# Fitting a nanobody to a GGDEF domain

The surface covered by this nanobody lay across helices and strands of its target, a GGDEF domain-containing protein from Pseudomonadota. It mixed basic, acidic and hydrophobic side chains, with loop residues making up a small part of the site.

Target sequence: MAGEPGGTLRDITQRKQLEEEVQQLAFYDPLTQLPNRRLLNDRLSQTLARARRAQSRMALMFIDLDKFKAINDQHGHEAGDWVLQTVAQRIKSCLRASDTAARVGGDEFLVILPDIQSSEDALAVAEKIRMELQQPFVSPNQLLLHASSSIGVAIYPDHANTEQDLLRLGDRAMYRAKTLGGNAALLCALNGEPQDTD

Starting nanobody: QVQLQESGGGLVQAGGSLRLSCAASGTTSSLLRSGWYRQAPGKEREFVAAINEYGIIKYADSVKGRFTISRDNAKNTVYLQMNSLKPEDTAVYYCAVDHFSNLDSDEYDYWGQGTQVTVSS

Computed backbone of the complex, before any changes:
Amino acid sequence: MAGEPGGTLRDITQRKQLEEEVQQLAFYDPLTQLPNRRLLNDRLSQTLARARRAQSRMALMFIDLDKFKAINDQHGHEAGDWVLQTVAQRIKSCLRASDTAARVGGDEFLVILPDIQSSEDALAVAEKIRMELQQPFVSPNQLLLHASSSIGVAIYPDHANTEQDLLRLGDRAMYRAKTLGGNAALLCALNGEPQDTD
Amino acid sequence: QVQLQESGGGLVQAGGSLRLSCAASGTTSSLLRSGWYRQAPGKEREFVAAINEYGIIKYADSVKGRFTISRDNAKNTVYLQMNSLKPEDTAVYYCAVDHFSNLDSDEYDYWGQGTQVTVSS
Repeated sequence: MAGEPGGTLRDITQRKQLEEEVQQLAFYDPLTQLPNRRLLNDRLSQTLARARRAQSRMALMFIDLDKFKAINDQHGHEAGDWVLQTVAQRIKSCLRASDTAARVGGDEFLVILPDIQSSEDALAVAEKIRMELQQPFVSPNQLLLHASSSIGVAIYPDHANTEQDLLRLGDRAMYRAKTLGGNAALLCALNGEPQDTD
Repeated sequence: QVQLQESGGGLVQAGGSLRLSCAASGTTSSLLRSGWYRQAPGKEREFVAAINEYGIIKYADSVKGRFTISRDNAKNTVYLQMNSLKPEDTAVYYCAVDHFSNLDSDEYDYWGQGTQVTVSS
């Protein structure tokens, strides 16, 4: 009887399940099931490399929830978690299968749009997301919650030529949306390096 | 890649002061926030302070009014001035940095190796 040199079928299945659980924890946010920061960074590198080879455009989008701390403070952590899960679902509903949405921290999400035609197309997707996140949140516990988002968009090659600059310029555009009062989606400034004085 | 070097730890009497430094080297031009965390023996790592590129600062409640975070952009160095130290502040202090400006996340891309702070009573 050929053996069990590392296991039966059941043992092999358990090892594969454990390996999948490790991959899930390593690459996905447990609350929203979106890619985490590590997987986002990997996808960003791959997408940028592909865009360089194809001489095509890609977009990186930063999404921050306005006043999310207030939701947690007023309604508790469970309500905030439900809002984050709903935000993740609404963001995904605006995206294609080839796009990536990730949760990279508390109330911050990133979106990668490969193979876009123009900066206007990327901004249109950002506006769709902003409008979806502006819709009321009706929790299972009968809470009616309101939120909005501040969104920054950076485009390769229009705005940035490196991964690091896409990250920096997209974050800056999102921050500018916040300082202008939130509930806005902005493209970053063109390929300039002037000091940002806000 | 980014490398972090903490310094300034040591032994100090209760009520004393220390200033920690964290120097960043490597590809630092896109770093947008810096934070300090600490871990006492047998406890979980906990947040202490963070600062971002826009000058927004966040402190843990336990250190507010006693600790001050600051940054020297020319030196790519973040500081933690710790005043009125208590034995409860004894821990290994870790510097952390990454490419995001949001201070509500405790997930960072790069971590230092830590510097010991010991506050004797």

All structures and binding outcomes described here were computed, and none was measured in an experiment.

The starting nanobody could not be placed on the target with confidence. Each design was made from the running best and compared with it. Residues are numbered sequentially along each chain, not by an antibody scheme. Target residues are always labelled as such, and all others belong to the binder, whose binding loops are CDR1, CDR2 and CDR3.

## 1. N102S + D104H + D109E

The variant assessed here was N102S + D104H + D109E, and its predicted binding was weaker than that of the starting nanobody. Within CDR3, these changes shortened a polar side chain, replaced an acid with histidine and lengthened another acid. Neither sequence had a reliable pose, so contacts could not explain the difference. The start remained the running best.

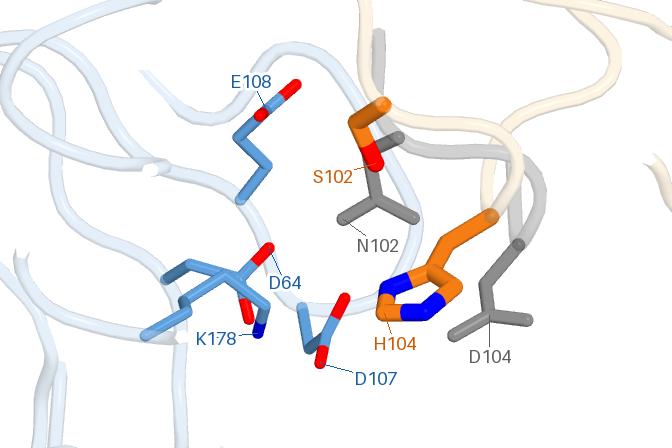
N102S and D104H near target D64, D107, E108 and K178, with old side chains in gray, new ones in orange and target residues in blue. Throughout, dashed lines are the polar contacts of just the one model drawn; the text follows the consensus of the predictions, so the two can differ.

## 2. L31W + N102V

With L31W + N102V, the binder was predicted to bind the target more readily. A credible pose emerged, in which V102 in CDR3 rested against target G105 and E108. Glycine leaves the backbone exposed, which may have let a compact hydrophobic side chain settle there. W31 in CDR1 made no consistent contact, although the paired changes did not allow the gain to be credited to valine alone. Both were carried forward.

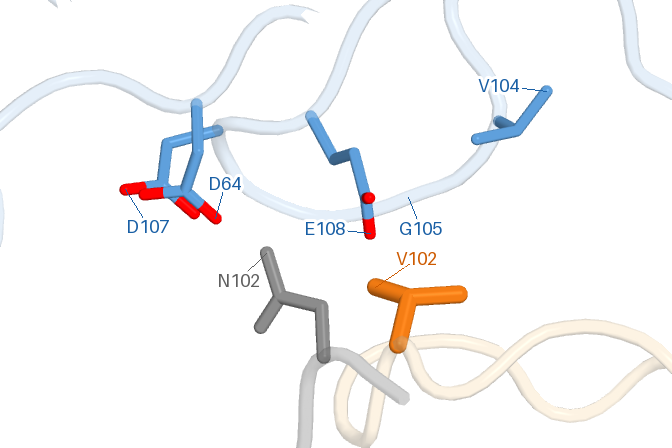
N102V beside target D64, V104, G105, D107 and E108.

## 3. Y54H

Under Y54H, predicted binding to the target was better. Y54 in CDR2 had hydrogen-bonded to target D171 and lain against target D171, R172 and Y175. Histidine kept the hydrogen bond and the contact with target Y175, but gave up the other packing. The smaller polar ring perhaps fitted this charged stretch of helix more comfortably, though no new contact accounted for the improvement. H54 joined the running best.

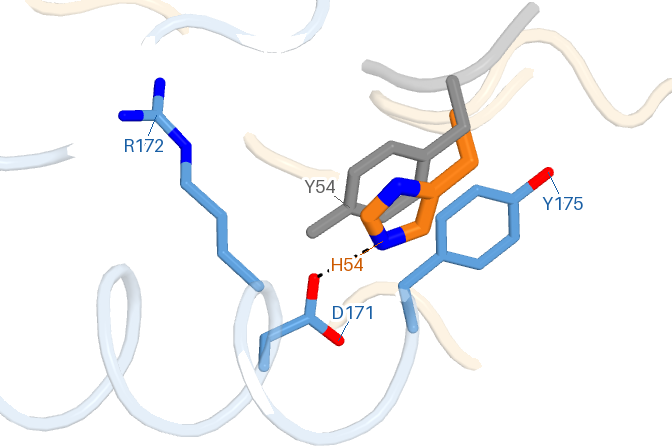
Y54H with target D171, R172 and Y175.

## 4. D98E + S101K + V102Y

The sequence containing D98E + S101K + V102Y was predicted to bind the target far more loosely. In the running best, D98 formed a salt bridge with target R37, S101 hydrogen-bonded to target D171, and V102 sat against target G105. The new design had no dependable pose. Every replacement was larger than the original, so crowding of CDR3 was a plausible cause, but no single change could be blamed. All were discarded.

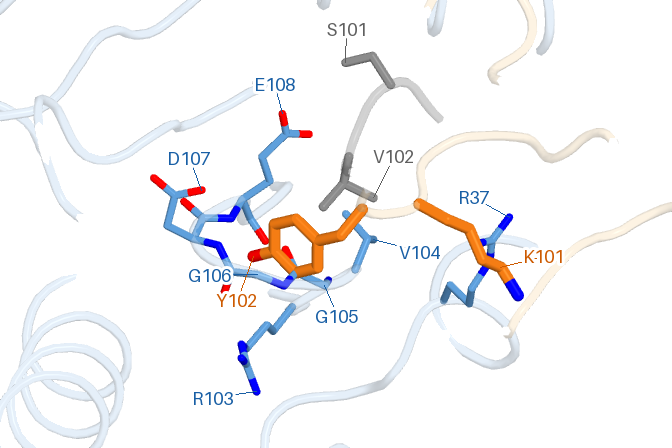
V102Y and S101K laid onto the earlier design's pose, near target R37 and the target stretch from R103 to E108.

## 5. I56E + F100Y

For the I56E + F100Y variant, computed binding was stronger than that of the running best. I56 in CDR2 had only grazed target Y175, whereas E56 formed a salt bridge with target K178.

In CDR3, F100 had nestled among target R37, L40, V104 and L110. Tyrosine kept those neighbours, reached target N41 and L167, and hydrogen-bonded to target N41. A ring tipped with a hydroxyl seemed well suited to a hydrophobic patch with a polar edge. Elsewhere, H54 met target R172 and H99 gained a hydrogen bond to target Q164. Either change could have driven the gain, and both were kept.

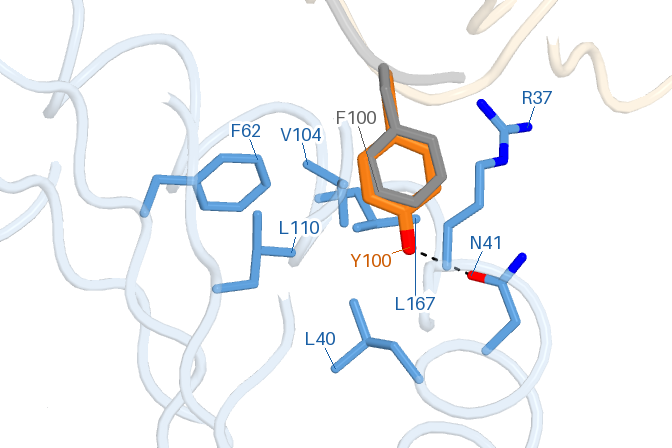
F100Y among target R37, L40, N41, F62, V104, L110 and L167.

## 6. S101N + E107D

Carrying S101N + E107D, the binder was expected to bind the target less readily. N101 preserved serine's hydrogen bond to target D171 and added packing against it. D107, like the glutamate before it, leaned on target R37 and made a backbone hydrogen bond to it. The visible loss lay outside CDR3, where L32 parted from target D171. The contacts at the changed positions therefore did not explain the decline, and the running best stood.

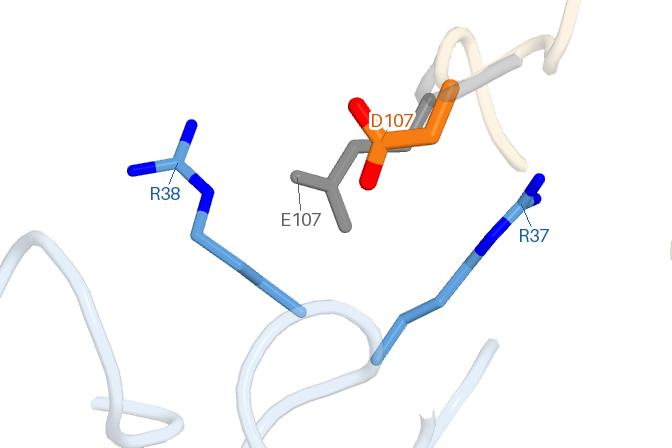
E107D beside target R37 and R38.

## 7. E53A + S101N + Y108A

Under E53A + S101N + Y108A, modelled binding improved. E53 in CDR2 had formed a salt bridge with target R172, but it had also held a negative charge close to target D171. Alanine removed both the attraction and the repulsion. N101 retained the hydrogen bond to target D171 and now engaged target E108 through packing and hydrogen bonds, including a backbone bond. Binder position 108 only brushed target R37, before and after.

The pose shifted, bringing T27 into a hydrogen bond with target Q164 and W31 against target R168. H54 traded packing with target R172 for target D171, and L32 left target R168 and D171. Since S101N had also appeared in the weaker design 6, its value probably depended on the accompanying changes or the pose. All three changes were carried forward.

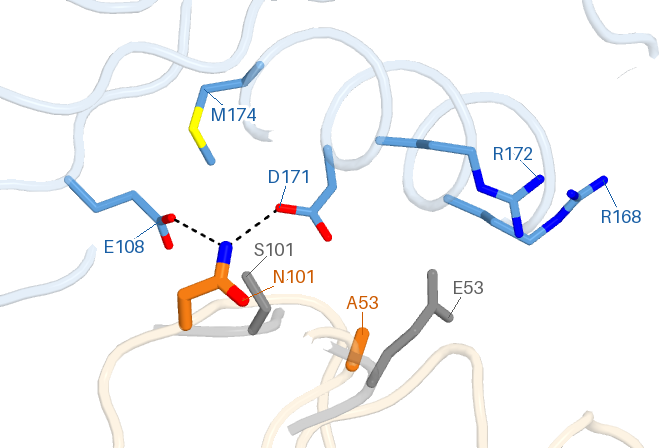
S101N and E53A with target E108, R168, D171, R172 and M174.

## 8. S30N + S105D

The sequence containing S30N + S105D was computed to bind much more loosely. Locally, both changes looked attractive. N30 in CDR1 reached target R168, where serine had lacked a stable partner, and D105 in CDR3 turned a hydrogen bond with target R37 into a salt bridge.

However, W31 lost target R168, Y100 lost target F62, and N101 lost a hydrogen bond to target E108, while L32 moved against target F62 and D171. The new contacts may have come at the expense of more useful ones. Neither change was kept.

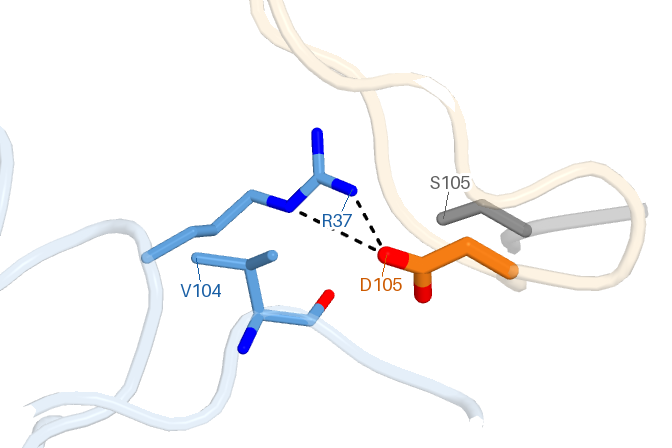
S105D next to target R37 and V104.

## 9. S30T + A108D

The variant assessed here was S30T + A108D, whose predicted binding was far weaker than that of the running best. S30 had made no lasting contact and A108 had only skimmed target R37, yet the design could no longer be placed reliably. Another acid between E107 and D109 might have disturbed CDR3, but the old contacts offered no clear explanation. The design was set aside.

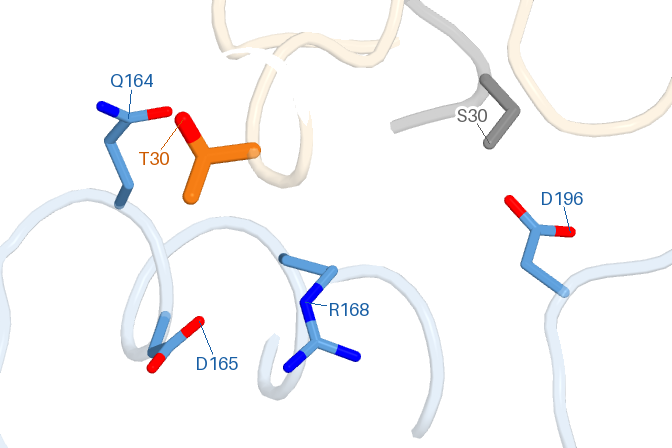
S30T laid onto the earlier design's pose, with target Q164, D165, R168 and D196.

## 10. W31I + H54Y + Y100F

With W31I + H54Y + Y100F, the binder was predicted to bind much less readily. I31 lost the contact that tryptophan's broad ring had made with target R168. F100 kept most of tyrosine's packing, but no longer touched target F62 and had no hydroxyl to bond with target N41. Y54 reproduced histidine's contacts with target D171 and Y175.

T27 also lost its hydrogen bond to target Q164, and N101 its backbone bond to target E108. The result agreed with designs 2, 3 and 5 without showing which change cost most. The running best was retained.

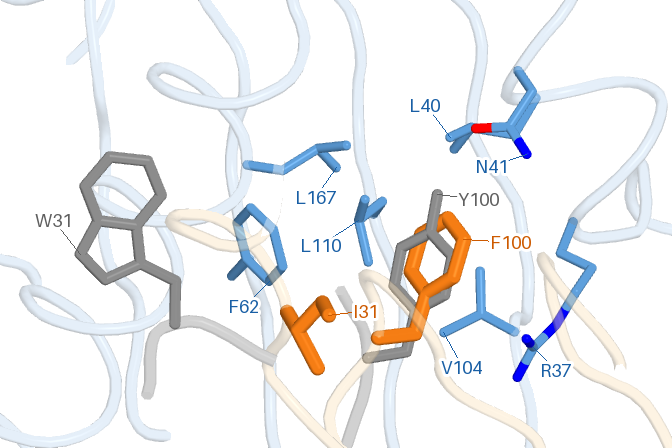
Y100F and W31I, shown with target R37, L40, N41, F62, V104, L110 and L167.

## 11. D98Q

Under D98Q, predicted binding was far worse. Glutamine still hydrogen-bonded to target R37, but a neutral amide could not preserve aspartate's salt bridge. H54 lost packing against target D171, as did H99 against target Q164. New packing by Y100 and V102 did not compensate, nor did the separation of R33 from the like-charged target R37.

This single change isolated the importance of D98, which stayed. Charge was a likely reason, and length may also have mattered, since the longer acid was part of the poor design 4.

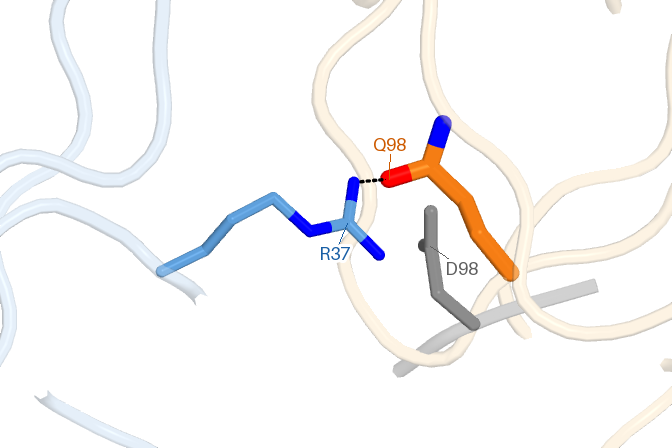
D98Q beside target R37.

## 12. N101G + D109T

The sequence containing N101G + D109T was expected to hold the target far more loosely. G101 gave up the hydrogen bonds to target E108 and D171, leaving only a faint contact with the former. Glycine may also have made CDR3 more flexible. T109 lost aspartate's salt bridge to target R37 and its hydrogen bond to target N41. Polar links thus disappeared at both positions, and either loss could have been costly. Both changes were dropped.

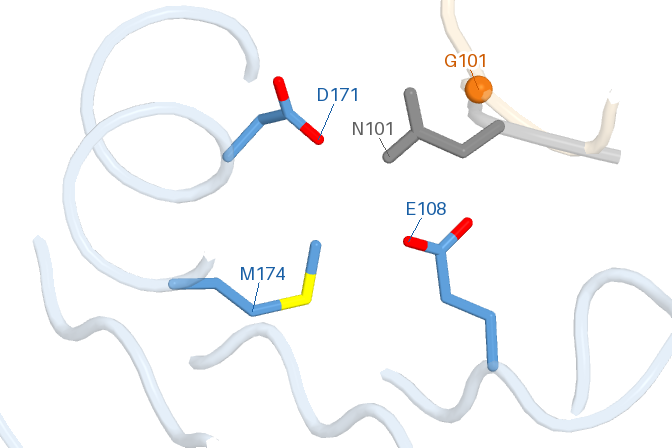
N101G with target E108, D171 and M174.

## 13. D98N + D109N

For the D98N + D109N variant, modelled binding was much weaker than that of the running best. Both aspartates had formed salt bridges with target R37, and without them no trustworthy pose remained. Asparagine is nearly the same size as aspartate but uncharged, so the result suggested that negative charge around this arginine mattered beyond shape alone. The aspartates were retained.

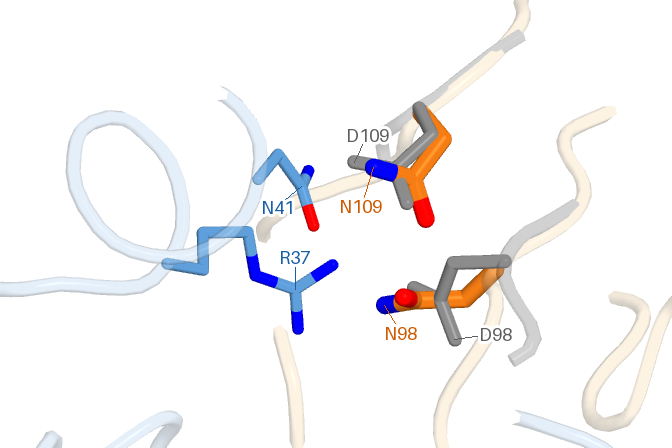
D109N and D98N laid onto the earlier design's pose, beside target R37 and N41.

## 14. S30N + A53K + S105T

Bearing S30N + A53K + S105T, the binder was predicted to bind far less readily. K53 formed a salt bridge with target D171, which alanine had scarcely reached, and position 30 remained without a regular partner. T105 lost serine's hydrogen bond to target R37. The salt bridges from E107 to target R38 and from D109 to target R37 also vanished. A new charge pair in CDR2 apparently could not offset the losses in CDR3, and the design was discarded.

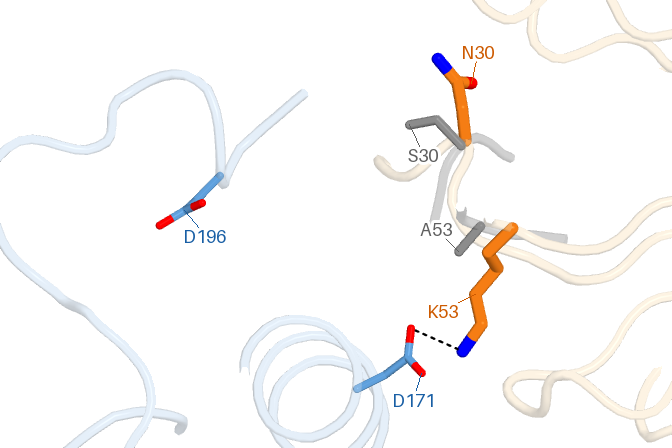
A53K and S30N with target D171 and D196.

## 15. S30P + Y100M

Under S30P + Y100M, computed binding was much worse. Methionine touched only target R37 and V104, giving up tyrosine's contacts with target L40, F62, L110 and L167 and its hydrogen bond to target N41. A slim, flexible chain probably covered this patch less well than a ring.

P30 made slight contact with target R168 and may have constrained CDR1. The pose shifted, T27 lost its bond to target Q164, and W31 left target R168. Neither change was adopted.

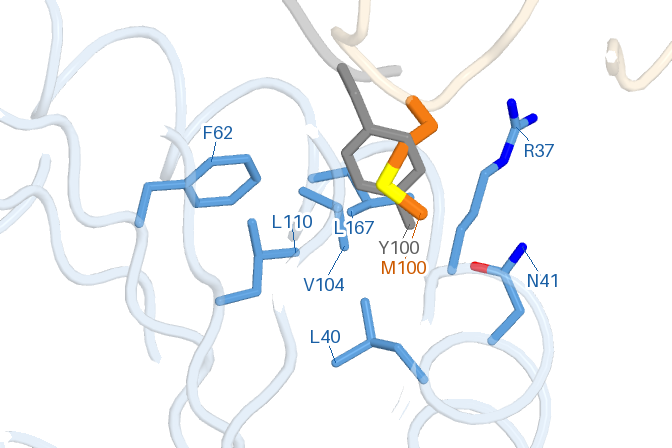
Y100M among target R37, L40, N41, F62, V104, L110 and L167.

## What this target wants from a binder

The overall best was design 7, which carried L31W + E53A + Y54H + I56E + F100Y + S101N + N102V + Y108A and was predicted to bind far better than the start.

Final sequence: QVQLQESGGGLVQAGGSLRLSCAASGTTSSWLRSGWYRQAPGKEREFVAAINAHGEIKYADSVKGRFTISRDNAKNTVYLQMNSLKPEDTAVYYCAVDHYNVLDSDEADYWGQGTQVTVSS

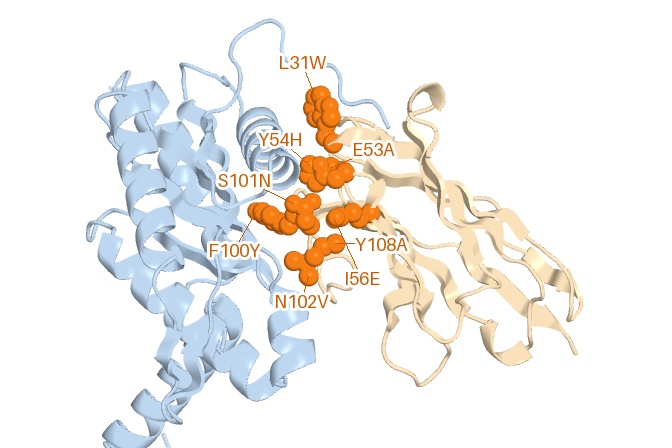
The whole final complex, with the target in pale blue, the binder in pale orange and side chains that differ from the start as orange spheres.

The final interface was confidently modelled, and CDR3 carried most of it. The predictions favored acids around target R37, supplied by D98, E107 and D109, with E107 also reaching target R38 and the neutral S105 adding a hydrogen bond. They favored tyrosine at position 100, covering target L40, F62, V104, L110 and L167 while bonding to target N41. Beside it, the polar N101 linked target E108 and D171, and the compact V102 lay against target V104 and G105.

Outside CDR3, the predictions favored histidine over tyrosine at position 54, facing target D171 and Y175. The best design also had a small neutral residue at 53, W31 against target R168, and G26 and T27 bonded to target Q164. The salt bridge first seen for E56 was absent from the final contacts. Only the preferences for H54 and D98 rested on single changes, and the others were inferred from combinations.

The predictions argued against neutralizing the acids that faced target R37, removing the ring or hydroxyl at position 100, or stripping the side chain from 101. Every design that altered S30 also fared badly, though always alongside other changes. Finally, they did not favor adding a salt bridge, at position 53 or 105, when established contacts were lost along the way.